A protein surface that mixes oily side chains with charged ones poses a double problem: a binder must shield the first kind from water without leaving the second buried and unpaired. Our target, the nitrogen regulatory IIA component of the PTS system from Bacillaceae, offers such a surface, and our binder is a nanobody of 112 residues.

Target sequence: MQDDSFYQIYSNAALSTKNEVYVFLSNVARLEDPLQKEAVVKQLIQREGQGSMLIAEHVVLPHIESNKVGKSQIILIRLLHSIESWDAETKDIRLIIGVLLKENEDVQIKQKIASFMRALADEEYVDRLLTIEEEADFYKQIKR

Starting nanobody: EVQLVESGGGLVQAGGSLRLSCVASGIDFGLLFMAWYRQPPGNERDWVATILGDRTLYADSVKGRFTVSRDNAKNTLYLQMNSLEPEDTATYYCWDELRNIWGQGTLVTVSS

Predicted starting complex, target first:
């Protein structure tokens, strides 16, 4: 099986609210049981209740570790139109980076996630993710 | 088994400084995505700071006074707290966001 399930990339998503984003993430995630999507949405809401998911201007990083995740993955969603109000204090969101981690995941997979997270510390890289128009070029930025 | 242990808390006078440490053991990769939270007595846990690689984010109430840093060779996260105020009194927790593991906390008391 090819490794396409590690990165899922959506460069023109029409999502208008935080809840729509969480539902979308649960729909595209590789779950142990596809019928448990609502539970994954609840887990994302619970994680957000513990602290901000904002990691840069215009960028949120919804993330969980869960036994409902069948395969660890990074789901990148660049919005067609920004979400003007993610919540009361978080505005103008343009890029969502979902990180879904399987419980007891292999160290090599965790290291791939860590490498990706290190790249997000680079402001120029994040800016390129926000501004690249072509999906193929967007994908190439992630696969470096 | 991964564990996080905070230390460095104590009693300090207003205007003083403390440096908290959070030592990780049993980890299989570095401390790339970490946070500090605090719980004032009788209140809920509040976000203080986040470190993601070299990028740092701070709650408005601590900006300019607190600095988060990390030493991956020692598997240690730090919180340098300067110009402490009585409102900073709380139990401080570190959190490994990717591993979803909290430390047990270290108490900071700032006296007026």
């Amino acid at each position: 099986m090819q490794d396409d399930s590690f990165y899922q990339i959506y460069s023109n998503a029409a999502l208008s609210t935080k809840n729509e984003v969480y539902v979308f993430l649960s729909n595209v995630a590789r779950l142990e049981d596809p019928l448990q999507k609502e539970a994954v949405v609840k887990q994302l809401i619970q994680r957000e209740g513990q602290g901000s998911m904002l990691i840069a201007e215009h960028v949120v990083l919804p993330h969980i570790e869960s036994n409902k995740v069948g395969k660890s993955q990074i789901i990148l969603i660049r919005l067609l139109h920004s979400i003007e109000s993610w919540d009361a204090e978080t505005k103008d969101i343009r890029l969502i980076i979902g990180v879904l981690l399987k419980e007891n995941e292999d160290v090599q997979i965790k290291q791939k996630i860590a490498s990706f997270m290190r790249a997000l510390a680079d402001e120029e890289y994040v800016d390129r993710l926000l501004t690249i128009e072509e999906e193929a070029d967007f994908y190439k930025q992630i696969k470096r | 088994e991964v564990q996080l242990v905070e230390s460095g808390g104590g009693l300090v006078q207003a205007g003083g400084s403390l440096r908290l440490s959070c030592v990780a053991s049993g980890i299989d990769f570095g401390l790339l995505f970490m946070a500090w939270y605090r719980q004032p007595p009788g209140n809920e846990r509040d976000w203080v700071a986040t470190i993601l690689g070299d990028r740092t984010l701070y709650a408005d109430s601590v900006k300019g006074r607190f600095t988060v840093s990390r030493d991956n060779a020692k598997n240690t996260l730090y919180l340098q707290m300067n110009s402490l105020e009585p409102e900073d009194t709380a139990t401080y927790y570190c959190w490994d966001e990717l591993r979803n593991i909290w430390g047990q906390g270290t108490l900071v008391t700032v006296s007026s």

All structures and binding outcomes here are computed predictions, not measurements. Residues are numbered sequentially along each chain, not by an antibody scheme. Every swap is made in the binder, and each mutant is compared with the parent sequence, meaning the best design so far.

## Mutant 1: position 97

Put valine in place of Glu97, in the CDR3 loop. The starting nanobody cannot be placed reliably on the target, so the glutamate's partners are unknown. Would this mutant be preferred over the parent sequence?

No, neither is predicted to bind better. The mutant cannot be placed either, leaving no contacts to interpret, and the parent stays.

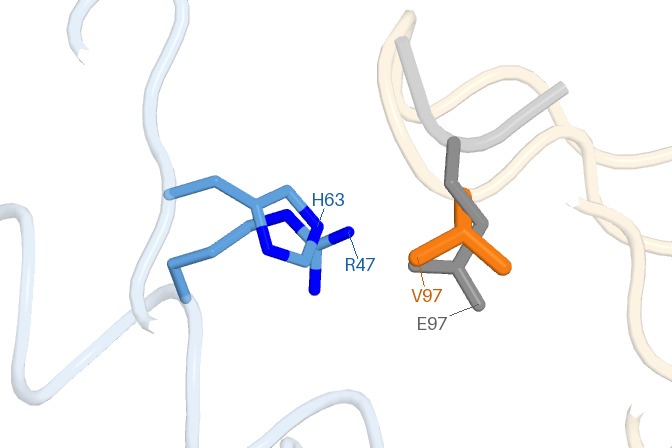
Valine (orange) in place of Glu97 (gray), with target Arg47 and His63 in blue. Each close-up shows one of several predicted models, with close polar atoms joined by dashes; the text counts only contacts that most of the models share.

## Mutant 2: position 33

Phe33, in CDR1, also has no known partners. How would you describe the impact of tryptophan in its place?

Negative, by prediction. Neither design has a trustworthy placement, so contacts cannot say why. The swap is dropped.

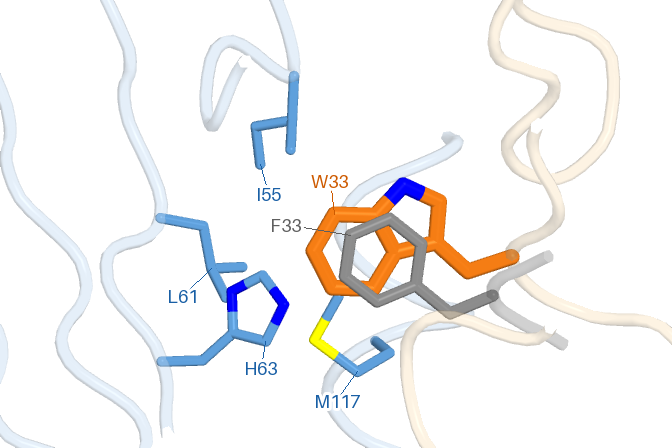
Tryptophan in place of Phe33, with target Ile55, Leu61, His63 and Met117.

## Mutant 3: positions 33, 98 and 99

Still without contacts to guide you, take leucine in place of Phe33 and, in CDR3, tryptophan in place of Leu98 and asparagine in place of Arg99. Does this improve or worsen binding?

It improves predicted binding, and the nanobody now adopts a definite position. Trp98 rests against target His63, Val99, Ile113 and Met117, Leu33 meets target Ile55, and Asn99 has no lasting partner. The broad indole ring plausibly anchors the loop in a largely hydrophobic patch, though no single swap can claim the credit. This becomes the parent sequence.

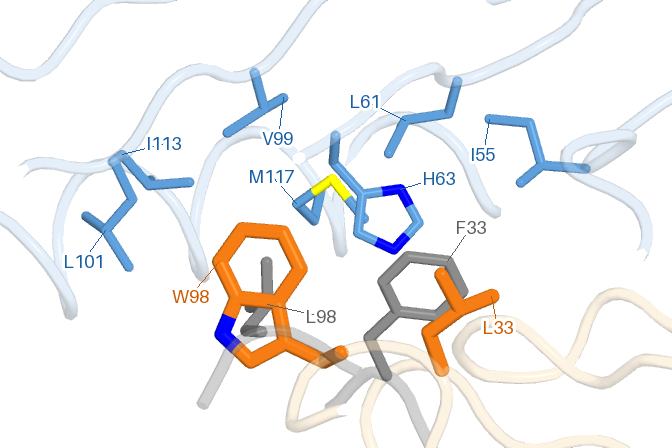
Tryptophan in place of Leu98 and leucine in place of Phe33, with target Ile55, His63, Val99, Ile113 and Met117.

## Mutant 4: position 32

Leu32, in CDR1, lies against target Ala114 and Met117. With isoleucine in its place, would the complex be more or less stable?

About equally stable, as modelled. Isoleucine keeps both partners, presumably because it is similarly sized and oily. Binder Phe29 gains target Val107 and Gln111, and target Ala121 trades binder Arg55 for Leu52, without net benefit. Leucine stays.

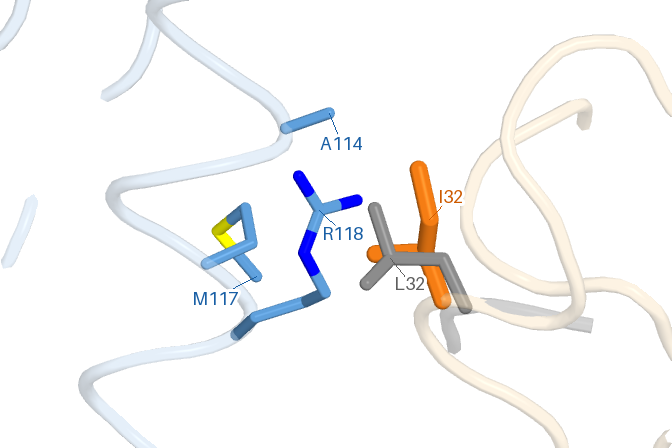
Isoleucine in place of Leu32, with target Ala114, Met117 and Arg118.

## Mutant 5: positions 29, 32 and 53

Try tyrosine in place of Phe29, glutamate in place of Leu32 and arginine in place of Gly53. In CDR1, Phe29 touches target Lys110 and Ala114, and Leu32 covers Ala114 and Met117. Gly53, in CDR2, grazes target Ala121. Do you expect improved, impaired or maintained binding?

Greatly impaired, the prediction says, with no reliable placement left. A charge against a nonpolar stretch of helix is one possible cause among the three swaps. None is kept.

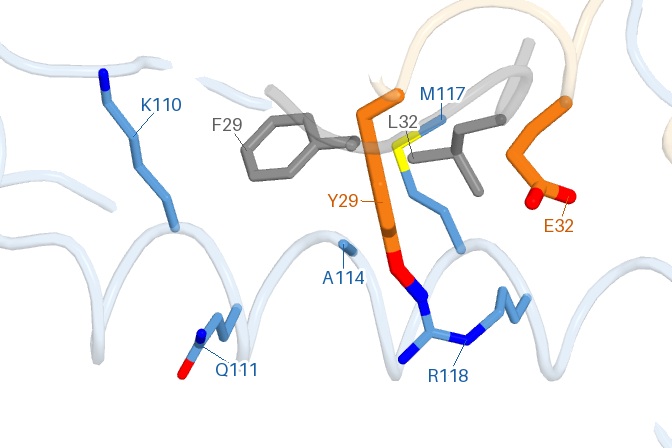
Tyrosine in place of Phe29 and glutamate in place of Leu32, with target Lys110, Ala114 and Met117.

## Mutant 6: positions 28, 95 and 100

Asp28, in CDR1, forms a salt bridge with target Lys110. In CDR3, Trp95 leans on target Arg47, Gln50 and Gly51, and Asn100 hydrogen-bonds to that Gln50. With tyrosine in place of Asp28, phenylalanine in place of Trp95 and glutamine in place of Asn100, does the nanobody hold on as well?

No, its predicted hold is far weaker and its position uncertain. Losing a charge, shrinking a ring and lengthening an amide could each contribute. The parent stands.

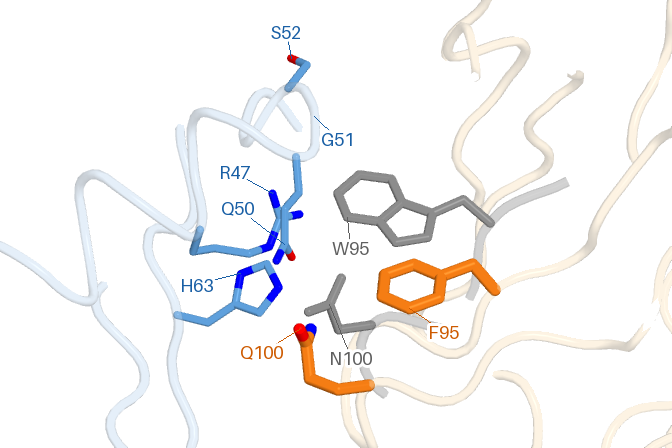
Phenylalanine in place of Trp95 and glutamine in place of Asn100, with target Arg47, Gln50 and Gly51.

## Mutant 7: positions 32, 57 and 97

Consider proline in place of Leu32, threonine in place of Leu57 and valine in place of Glu97. Leu32 touches target Ala114 and Met117, while Leu57, in CDR2, covers target Leu54, Ile55 and Ala56. Glu97 pairs with target Arg47 and meets His63 through packing and a backbone hydrogen bond. Would this mutant be preferred?

No, the parent sequence is predicted to bind far better, and stays. The mutant finds no dependable fit. Removing two leucines may cost hydrophobic contact, but this comparison cannot separate the swaps.

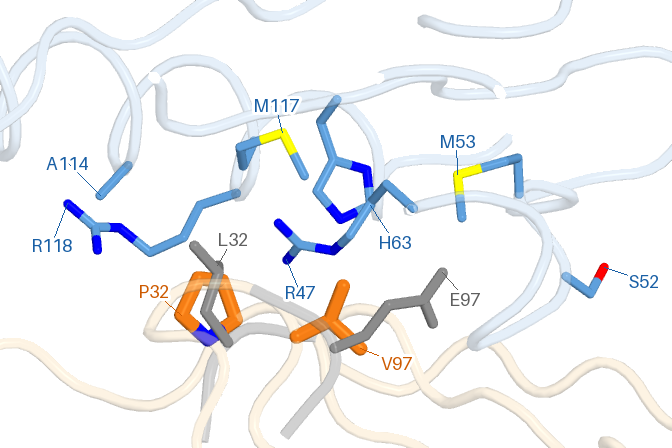
Valine in place of Glu97 and proline in place of Leu32, with target Arg47, His63, Ala114 and Met117.

## Mutant 8: positions 55, 57 and 100

Arg55, in CDR2, lies along target Ala56, Ala121 and Glu123 and hydrogen-bonds to the backbone of Leu120. Binder Leu57 covers target residues 54 to 56, and Asn100 bonds to target Gln50. What is the impact of lysine in place of Arg55, tyrosine in place of Leu57 and glutamine in place of Asn100?

Strongly negative, as computed, and no clear arrangement survives. Lysine and glutamine preserve general chemistry but may misplace hydrogen bonds, while tyrosine may crowd the target loop. All are discarded.

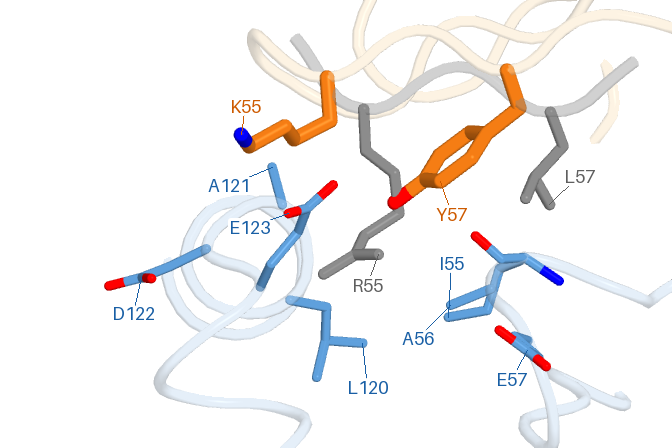
Lysine in place of Arg55 and tyrosine in place of Leu57, with target Ile55, Ala56, Leu120 and Glu123.

## Mutant 9: position 32

Can you tell whether aspartate in place of Leu32, the neighbour of target Ala114 and Met117, improves or worsens binding?

It worsens predicted binding. Aspartate leaves both partners for a salt bridge with target Arg118. Among other shifts, target Met117 trades binder Leu52 for Leu33, and binder Glu97 stops packing against target His63. The new ion pair apparently fails to repay the lost nonpolar contact, so leucine stays.

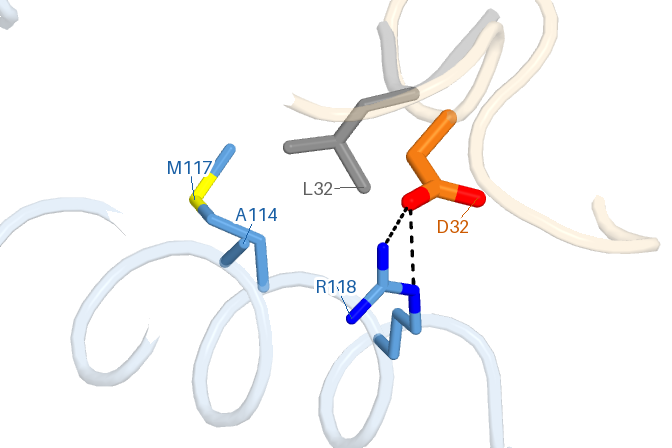
Aspartate in place of Leu32, with target Ala114, Met117 and Arg118.

## Mutant 10: position 50

Thr50, in CDR2, only brushes target Leu54. If glutamate goes in its place, is the complex more or less stable?

Far less stable, by prediction, with no credible placement. A light contact need not mean spare room: a longer, charged side chain probably sits badly beside the target's leucine. Threonine stays.

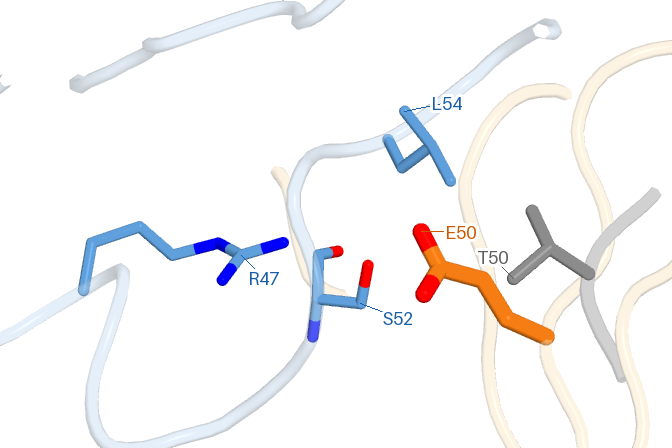
Glutamate in place of Thr50, with target Arg47, Ser52 and Leu54.

## Mutant 11: position 52

Binder Leu52, in CDR2, nestles among target Ile55, Met117 and Leu120. Would you estimate that histidine in its place improves, impairs or maintains binding?

It is predicted to impair binding severely, leaving the nanobody's position unresolved. All three partners are hydrophobic, so a flat, polar ring would likely give up water without finding hydrogen bonds in return. The swap is dropped.

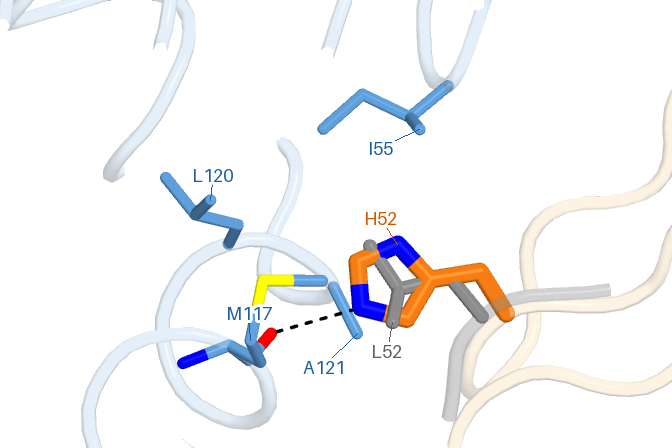
Histidine in place of Leu52, with target Ile55, Met117 and Leu120.

## Mutant 12: positions 29, 55 and 95

Take leucine in place of Phe29, lysine in place of Arg55 and phenylalanine in place of Trp95. On the target, Phe29 touches Lys110 and Ala114, Arg55 reaches Ala56, Leu120, Ala121 and Glu123, and Trp95 covers Arg47, Gln50 and Gly51. Does the mutant hold on as well as before?

No, it is expected to hold far less well, and cannot be placed with confidence. Each swap looks conservative, yet each shrinks a contacting side chain, and the losses may add up. The parent stands.

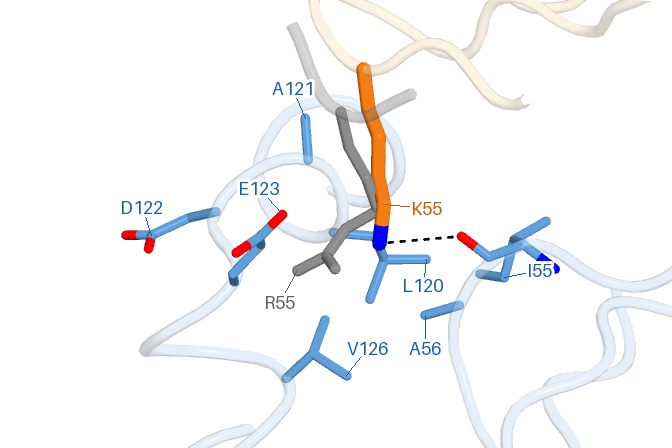
Lysine in place of Arg55, with target Ala56, Leu120, Ala121 and Glu123.

## Mutant 13: position 97

Glu97 has a salt bridge to target Arg47, plus packing and a backbone hydrogen bond with His63. Would valine in place of Glu97, alone, be preferred over the present parent sequence?

Yes, it is predicted to bind better, and becomes the parent. Val97 makes backbone hydrogen bonds with both target residues, while binder Phe29 gains packing with target Ile113 and Asn100 with target Gln50. Valine favors an extended backbone, which may matter more here than the salt bridge. Its neutral result in mutant 1 suggests that it needs an established interface, and in mutant 7 the accompanying swaps probably mask its benefit.

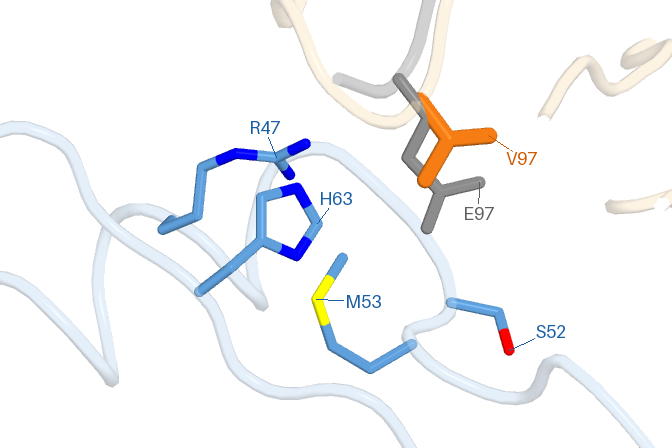
Valine in place of Glu97, with target Arg47, Ser52, Met53 and His63.

## Mutant 14: positions 28, 53 and 54

Asp28 pairs with target Lys110, while Gly53 and Asp54, in CDR2, just skim target Ala121. How would you describe the impact of glutamate in place of Asp28, valine in place of Gly53 and arginine in place of Asp54?

Strongly positive, as modelled. Glu28 keeps the salt bridge, Val53 presses on target Arg118 and Ala121, and Arg54 also meets Ala121. Binder Phe29 exchanges target Ile113 for Val107, Gln111 and a backbone hydrogen bond to Arg118, while Leu32 loses target Met117. Fuller coverage of this helical surface may explain the gain, though no swap is tested alone. All three carry forward.

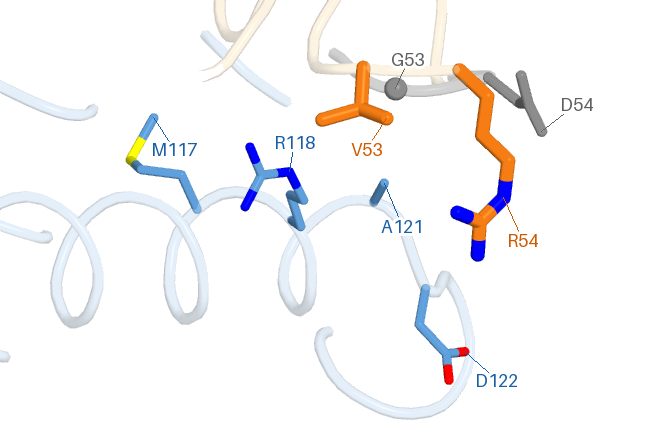
Valine in place of Gly53 and arginine in place of Asp54, with target Arg118, Ala121 and Asp122.

## Mutant 15: positions 33, 98 and 100

Leu33 now touches target Ile55 and Met117. Trp98 covers target His63, Val99, Ile113 and Met117 and makes a backbone hydrogen bond with Arg47, which binder Asn100 also touches. Do phenylalanine in place of Leu33, aspartate in place of Trp98 and alanine in place of Asn100 improve or worsen binding?

They worsen predicted binding sharply, and the defined fit disappears. Replacing a large ring with a small acid in an oily patch is the likeliest cause, though the other swaps may share the blame. None is kept.

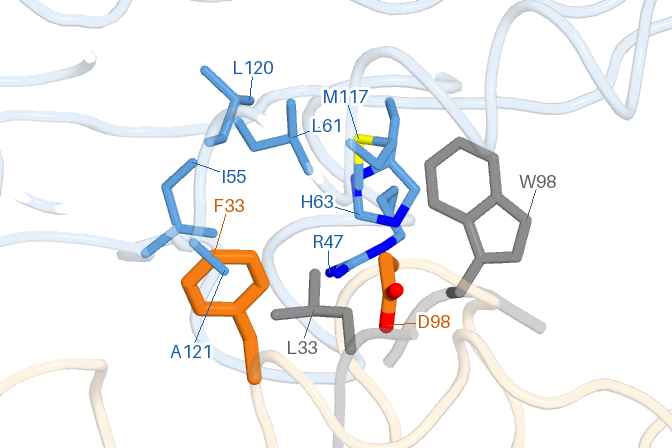
Aspartate in place of Trp98 and phenylalanine in place of Leu33, with target Arg47, Ile55, His63 and Met117.

## Mutant 16: position 97

Val97 holds target Arg47 and His63 through backbone hydrogen bonds. With isoleucine in its place, would the complex be more or less stable?

Far less stable, in the prediction, with no reliable structure to show why. Isoleucine adds just one carbon. Since the longer but flexible glutamate is accommodated, extra branched bulk may be the trouble. Valine stays.

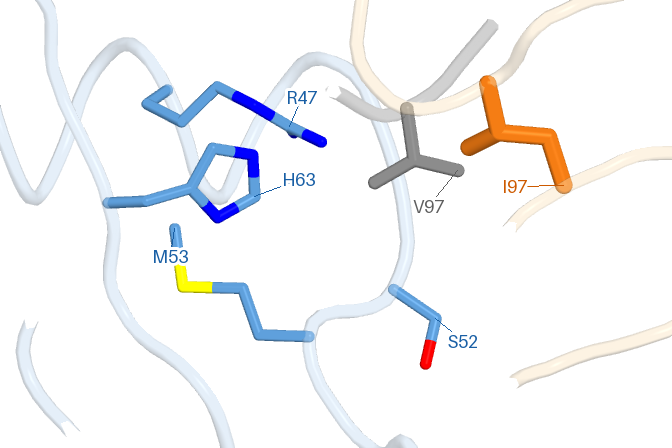
Isoleucine in place of Val97, with target Arg47, Ser52, Met53 and His63.

## Mutant 17: position 32

Leu32 now rests on target Ala114 and Arg118. With proline in its place, does the nanobody still hold on as well?

No, its computed hold is much weaker. Pro32 makes no consistent contact. Binder Leu52 takes over target Ala121 from Arg54, Glu28 loses its bridge to target Lys110, and Trp98 its hydrogen bond to target Arg47. Proline's rigid backbone may reshape CDR1 and disturb the wider interface. The swap is dropped.

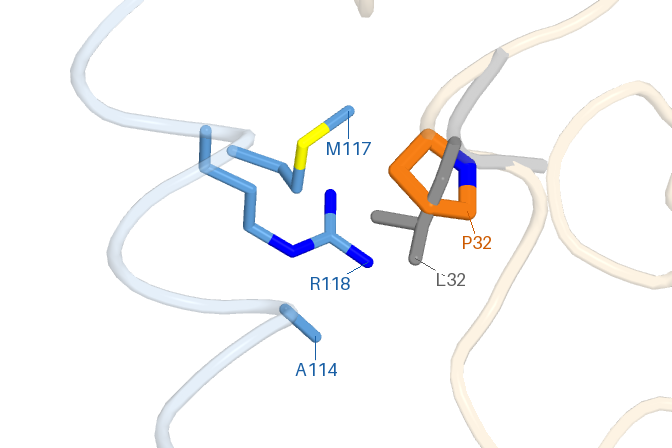
Proline in place of Leu32, with target Ala114, Met117 and Arg118.

## What this target wants

The best design overall is mutant 14, which inherits the swaps of mutants 3 and 13 and is predicted to bind far better than the starting nanobody.

Final sequence: EVQLVESGGGLVQAGGSLRLSCVASGIEFGLLLMAWYRQPPGNERDWVATILVRRTLYADSVKGRFTVSRDNAKNTLYLQMNSLEPEDTATYYCWDVWNNIWGQGTLVTVSS

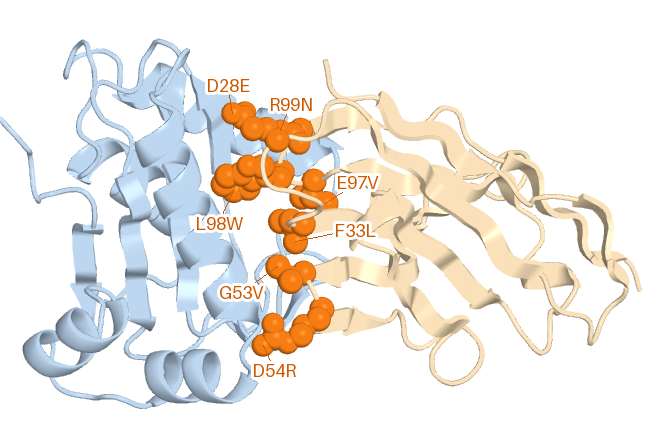
The final complex, with the target pale blue, the binder pale orange and side chains that differ from the start as orange spheres.

The predictions favor a hydrophobic centre: tryptophan at binder position 98 and leucines at 33, 52 and 57, covering the region around target Ile55, His63 and Met117. Along the target's helical surface, the favored design has an acid at 28 for target Lys110, phenylalanine at 29, an aliphatic residue at 32, and Val53, Arg54 and Arg55 around target Ala121. Near target Arg47 and Gln50, it uses Trp95, Asn100 and a compact Val97 that bonds through the backbone. Framework Tyr37 adds a hydrogen bond to the backbone of target Ser52. Many of these choices are tested only in groups, and Tyr37 is never varied.

The predictions disfavor an acid at binder position 32 or 50, histidine at 52, proline at 32 and isoleucine at 97. They also counsel caution with combined swaps that shrink Phe29, Arg55, Trp95 or Trp98. On this surface, they reward close, largely nonpolar fit more dependably than an extra salt bridge.